Mutating a nanobody against an anti-sigma factor antagonist

The target is an anti-sigma factor antagonist from Saprospirales.

Target sequence: MNLNYSLAEKDGIQVLQIKDLLSEHANREIIKAVEHKLREGYASFVVDLAAVEYMNSVGLNFLLTMRARSTESGGGLVVANVSEKVKSLLDMTKLTPMFVMSTSVEQALQKVQQN

Starting nanobody, numbered sequentially along the chain: QVQLVESGGGLVQAGGSLRLSCVVSGSIFSNDILGWYRQAPGKQRELVAAIISSSYTVYVDSVKGRFTISKDNAKKTVYLQMNSLKPEDTADYFCNLILLSGEPKSVWGQGTQVTVSS

This is the structural model for those sequences.
Amino acid sequence: MNLNYSLAEKDGIQVLQIKDLLSEHANREIIKAVEHKLREGYASFVVDLAAVEYMNSVGLNFLLTMRARSTESGGGLVVANVSEKVKSLLDMTKLTPMFVMSTSVEQALQKVQQN
Amino acid sequence: QVQLVESGGGLVQAGGSLRLSCVVSGSIFSNDILGWYRQAPGKQRELVAAIISSSYTVYVDSVKGRFTISKDNAKKTVYLQMNSLKPEDTADYFCNLILLSGEPKSVWGQGTQVTVSS
């Protein structure tokens, strides 16, 4: 059991639940787990940020890396449950248009399958 | 107080190059975000390129392969090298710093105009 994240499959999509994205080292371990799933043939991911109130630049790097990996593999990425503070940072950087967002994991699973 | 001063804009023919500079006065921290943005008349300001963390850069698709963002920490200067310029690149270009040492705070320069003639 990893206290910082969990990764589980639903309907061929990997759902990643994250506690925080504040540590570059911890974030790199999550990316390694994602890369393992990509090698297994998964290409689409939902990132659930319900537990993430705050994000910094290493968290933005993580989201952009996830987007790049999913796109390179022919899949998609949906970011679920984005807090007001995280949304404000995405808006400040004008990175918001690069991400597909949803208000729930269930909605995210539907959105990621539509592309 | 942090201030940003852009320079290097001007008139250039299509296919040409310009290098924009942005000098930052004040303190920059490693988790701060530096970027170049642009705004054409009647349009919303849009991202051109950003340095998100120490080595991670992001570009909008329309400038990929043509524009390069970089920084020189010793000079506290952010650059945008713009090659293969097109008339569609005509805009005011703004340097931006997002300070992340507390509540995120965005600081803008006054901008530098780039005009690309066909």

Every structure and effect on binding described here comes from computation, not experiment.

Problem: With the starting nanobody as the template, what do Y56R and V58I do?

Solution: Predicted affinity falls. Binder Arg56 hydrogen-bonds to target Asn61 and Thr65 but gives up the tyrosine's packing against target Leu64. Binder Ile58 loses target Met98, and binder Ser53 loses its hydrogen bond to Asn61. The new polar contacts apparently do not repay these losses.

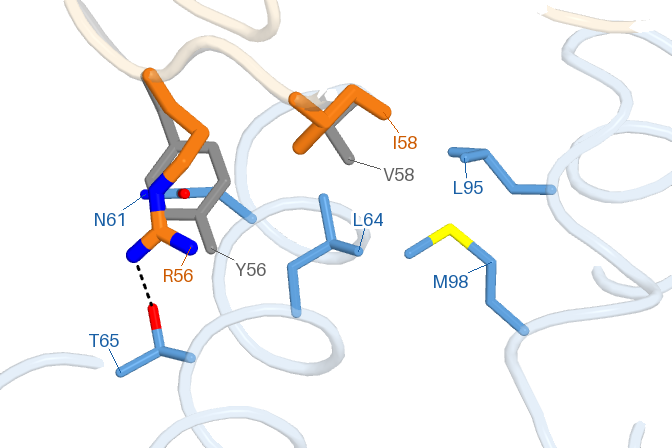
Y56R and V58I near target Asn61, Leu64, Thr65 and Met98, with old side chains gray, new ones orange and target residues blue. Throughout, dashed lines are the polar contacts of just the one model drawn; the text goes by what most predictions agree on, which may be fewer bonds.

Problem: How does V58I fare alongside L100K?

Solution: The variant ranks far lower. In CDR3, Lys100 forms a salt bridge with target Glu24, but the nanobody shifts and its Asn31 loses a backbone hydrogen bond to target Ser57. Binder Ile58 keeps target Leu64 while losing Leu95 and Met98.

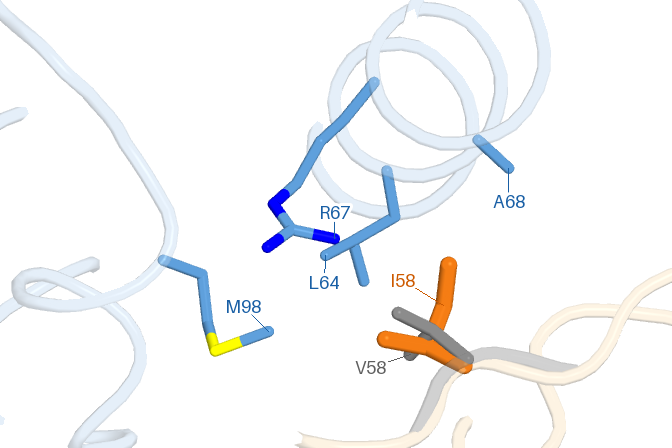
V58I near target Leu64, Arg67 and Met98, with the old binder laid onto the new pose.

Problem: What follows from Y59P and I98P?

Solution: The pair is predicted to be very damaging, and no reliable complex emerges. In the template, Tyr59 only grazes target Met98, whereas Ile98 rests against target Met92 and Thr93. Proline restricts the backbone and removes a hydrogen-bond donor, so either mutation might distort the nanobody.

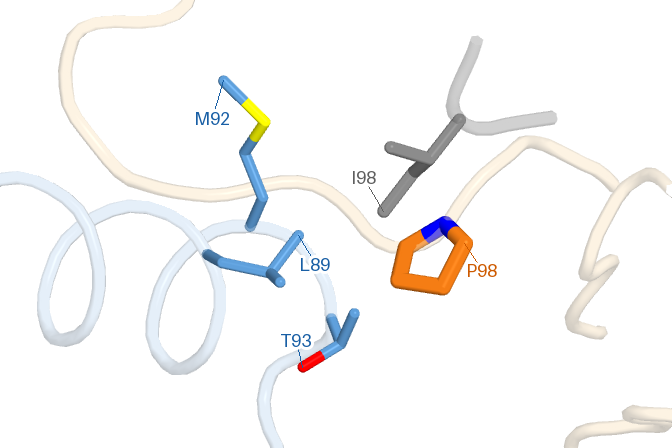
I98P laid onto the template's pose, near target Leu89, Met92 and Thr93.

Problem: What is the effect of I52S and V58F in CDR2?

Solution: Predicted affinity falls sharply, and the variant cannot be placed with confidence. Both original side chains meet a hydrophobic patch around target Leu64. Serine may cover too little of it, or phenylalanine may crowd it.

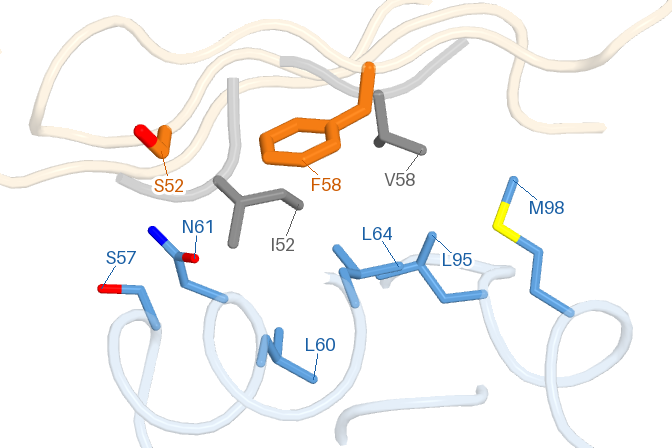
I52S and V58F laid onto the template's pose, near target Leu60, Leu64 and Leu95.

Problem: How do N31T and Y56F compare with the template?

Solution: They score below it. Binder Thr31 keeps the backbone hydrogen bond to target Ser57, and binder Phe56 lies against target Asn61 and Leu64 as tyrosine does. These contacts do not explain the drop.

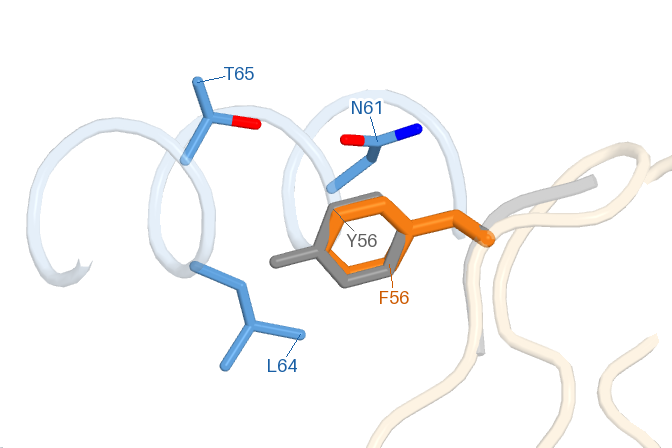
Y56F beside target Asn61, Leu64 and Thr65.

Problem: What happens with I98T and L100M in CDR3?

Solution: Predicted affinity rises, and this variant becomes the template. Binder Met100 trades target Ser57 for Asn56 and Leu89, while the smaller Thr98 keeps target Thr93 and releases Met92. The binder's Ser53 also gains target Val58, and its Trp108 gains target Lys94. Flexible methionine may reach the nonpolar Leu89 more easily, though neither mutation can be credited alone.

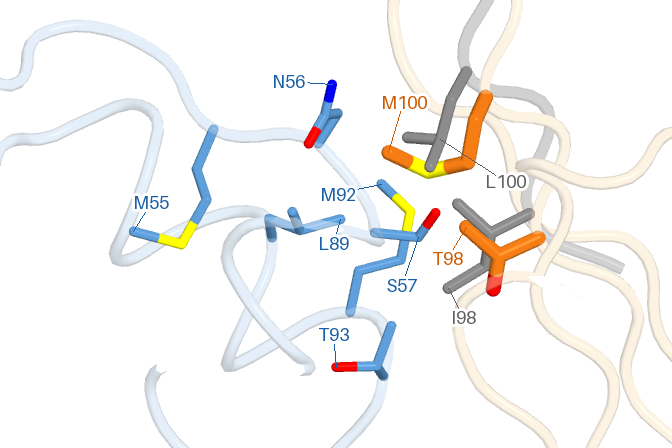
I98T and L100M among target Asn56, Ser57, Leu89, Met92 and Thr93.

Problem: Where does a variant with N31I and T57L rank?

Solution: It ranks lower. Binder position 57 makes no lasting contact before or after, while Ile31 in CDR1 loses the backbone hydrogen bond to target Ser57. Binder Asp32 takes over that serine and binder Ile33 moves to target Thr93, suggesting a less favorable seating of the loop.

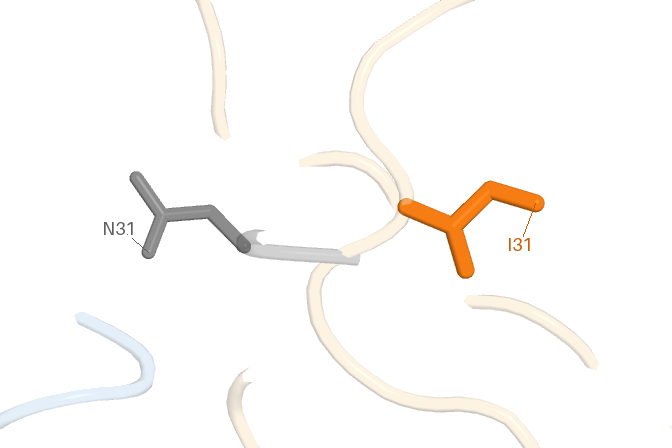
N31I, with the old binder laid onto the new pose.

Problem: What do I52Q and Y56N do in CDR2?

Solution: The predicted effect is strongly negative, with no dependable pose. The template's Ile52 touches target Ser57 and Asn61, and its Tyr56 covers target Asn61 and Leu64. Polar amides probably suit this partly hydrophobic helix face poorly.

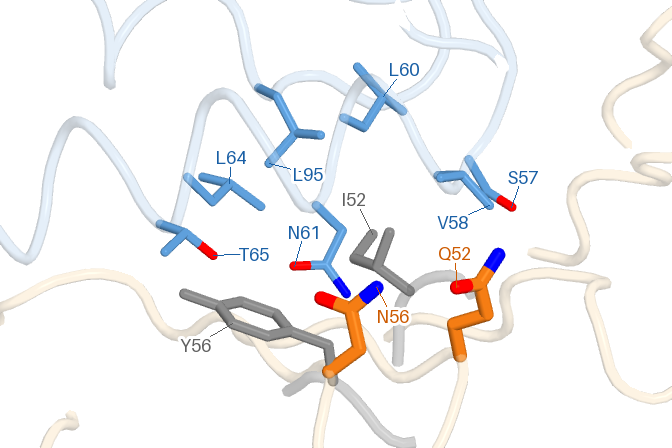
I52Q and Y56N laid onto the template's pose, near target Ser57, Asn61 and Leu64.

Problem: How does the template respond to S30I and P104W?

Solution: Predicted affinity falls steeply. Binder position 30 stays out of steady contact. In CDR3, Trp104 retains proline's contacts with target Leu89 and Met92 and adds Tyr54. However, binder Asn31 loses its hydrogen bond to target Ser57, and binder Ser53 comes away from target Ser57 and Val58. The bulky ring may unseat the other loops.

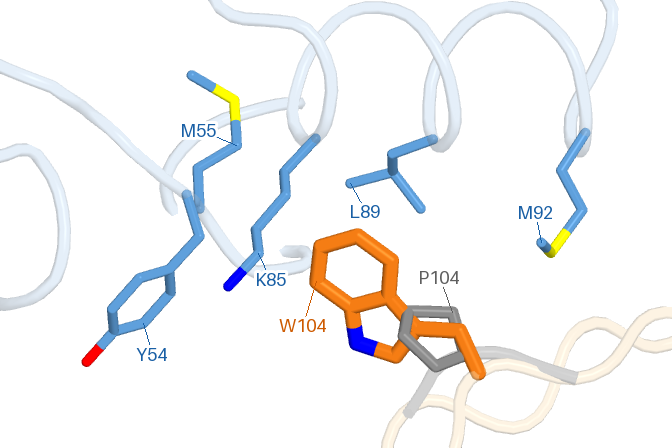
P104W beside target Tyr54, Leu89 and Met92.

Problem: What results from N31L and Y56L?

Solution: The pair is predicted to be advantageous and joins the template. Binder Leu31 preserves the backbone hydrogen bond to target Ser57, and Leu56 still meets target Asn61 and Leu64. The gains lie elsewhere: binder Ile52 picks up target Leu60 and Leu64, and framework Leu47 reaches target Met98. Together the mutations seem to let the hydrophobic surfaces settle closer.

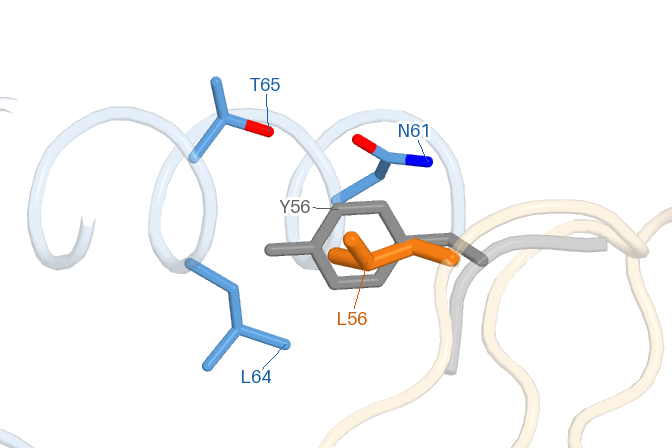
Y56L beside target Asn61, Leu64 and Thr65.

Problem: How do L31F and S55M fare?

Solution: They score far below the template. Binder Phe31 loses the backbone hydrogen bond to target Ser57, which turns to binder Asp32. In CDR2, Met55 gives up serine's hydrogen bond to target Asn61 and merely brushes Glu24. Either loss could contribute.

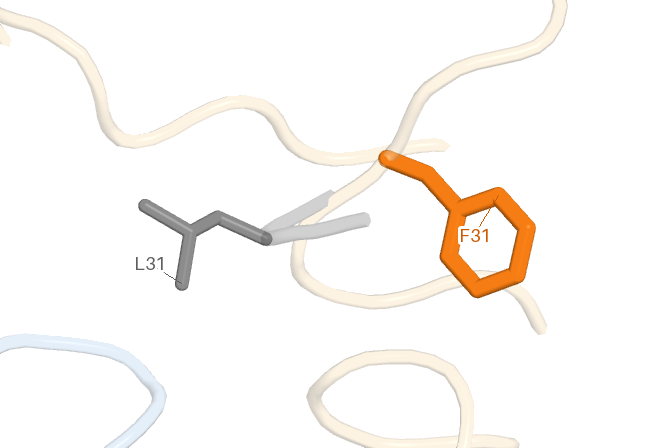
L31F, with the old binder laid onto the new pose.

Problem: What is the effect of I52L and K105V?

Solution: The variant ranks much lower. Binder position 105 only skims target Met92 in either form. Binder Leu52 keeps target Leu60, Asn61 and Leu64 but loses Ser57, as do binder Leu31 and Ile33. Despite new contacts elsewhere, this suggests that isoleucine's branching matters, although I52L is not tested alone.

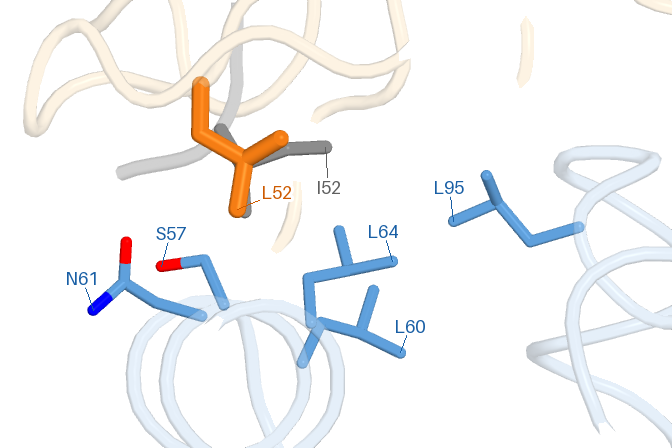
I52L among target Ser57, Leu60, Asn61 and Leu64.

Problem: What happens with S53T and S106R?

Solution: These mutations are predicted to be highly damaging. Binder Thr53 keeps the hydrogen bond to target Asn61 but loses target Val58. In CDR3, Arg106 turns a glancing contact with target Met92 into a hydrogen bond to its backbone, yet sits near the positive target Lys94. Charge repulsion or threonine's extra methyl group may outweigh the gain.

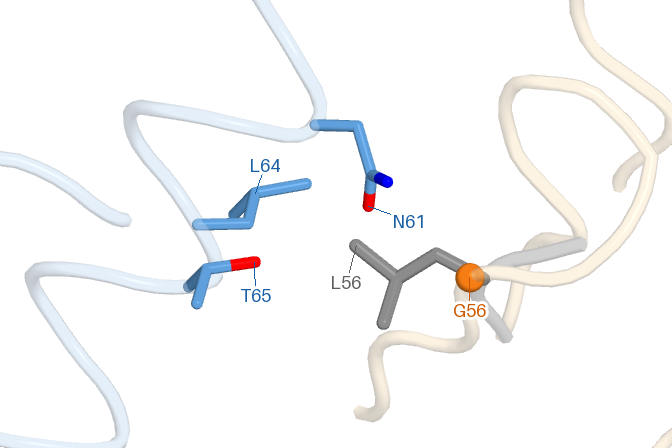
S53T beside target Ser57, Val58 and Asn61.

Problem: What follows from L31A and L56G?

Solution: The predicted effect is negative. Binder Ala31 loses the backbone hydrogen bond to target Ser57. Lacking a side chain, binder Gly56 leaves target Leu64 and hardly reaches Asn61, so reduced packing plausibly adds to the cost.

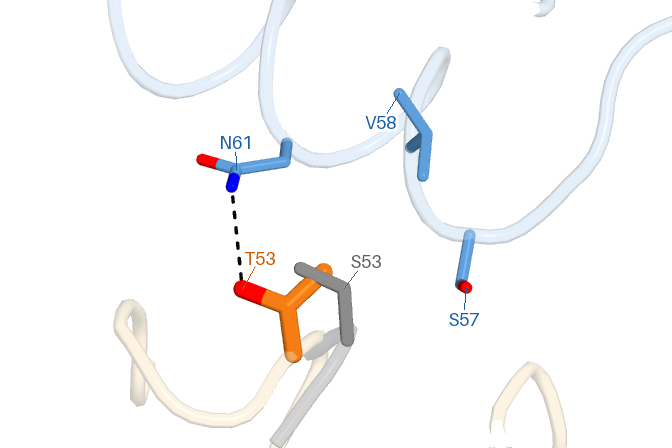
L56G beside target Asn61, Leu64 and Thr65.

Problem: How do L31G and I33K in CDR1 compare with the template?

Solution: They rank far lower and yield no trustworthy complex. Both template residues engage target Ser57. Glycine may loosen the loop, and lysine may bring an unpaired charge into the interface.

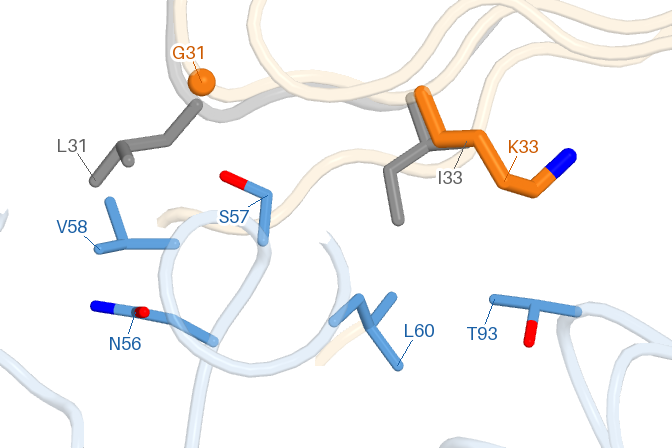
L31G and I33K laid onto the template's pose, near target Ser57, Leu60 and Thr93.

Problem: What do L56Q and T98L do?

Solution: Predicted affinity falls. Binder Gln56 gains a hydrogen bond to target Asn61 but loses Leu64, much as arginine does. Binder Leu98 touches target Met92 instead of Thr93. Either exchange could be responsible.

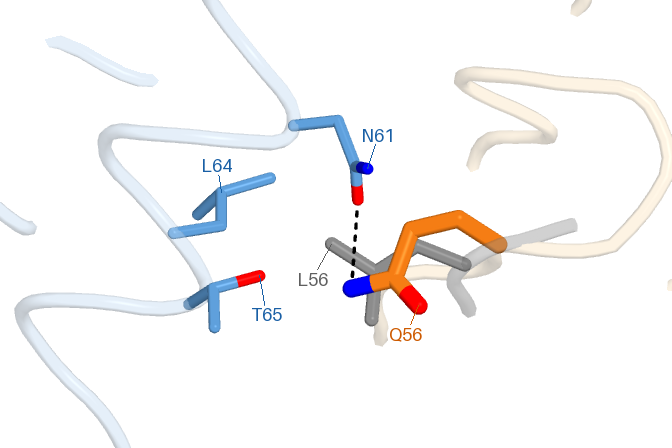
L56Q beside target Asn61, Leu64 and Thr65.

The best design carries N31L, Y56L, I98T and L100M. It ranks far higher than the starting nanobody, and its interface is predicted with confidence.

Final sequence: QVQLVESGGGLVQAGGSLRLSCVVSGSIFSLDILGWYRQAPGKQRELVAAIISSSLTVYVDSVKGRFTISKDNAKKTVYLQMNSLKPEDTADYFCNLTLMSGEPKSVWGQGTQVTVSS

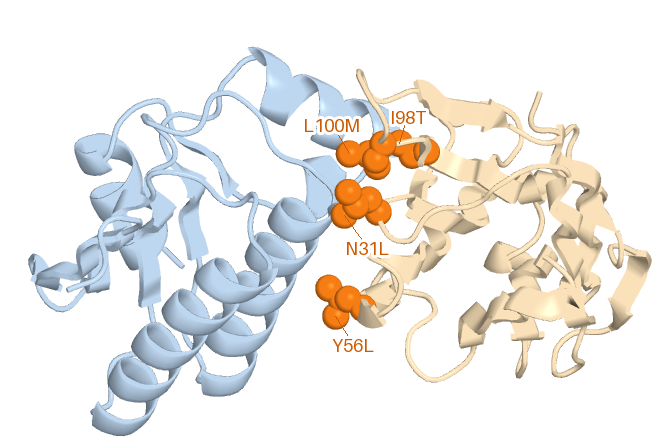
The final complex, with the target pale blue, the binder pale orange and the side chains that differ from the start as orange spheres.

The predictions favor a binder that covers the target helix from Ser57 to Leu64 with aliphatic side chains and a few small polar ones. Binder Ile33, Ile52, Leu56 and Val58 supply packing, while its Ser53 and Ser55 hydrogen-bond to target Asn61. Binder Leu31 holds target Ser57 through its backbone. Every variant that loses this bond ranks lower, though keeping it is no guarantee.

On the neighboring patch, the favored binder pairs a small Thr98 against target Thr93 with a flexible Met100 against target Asn56 and Leu89. Its Pro104 covers target Leu89 and Met92. The framework contributes too: Tyr37 hydrogen-bonds to the backbone of target Thr93, Leu47 meets target Met98, and Arg45 and Trp108 touch target Lys94.

Because the mutations come in pairs, individual blame is uncertain. Still, the predictions disfavor polar replacements at binder positions 33, 52 and 56, larger residues at 58 and 104, prolines at 59 and 98, and added positive charge near target Lys94. They repeatedly favor preserving the existing packing over gaining a hydrogen bond or salt bridge at its expense.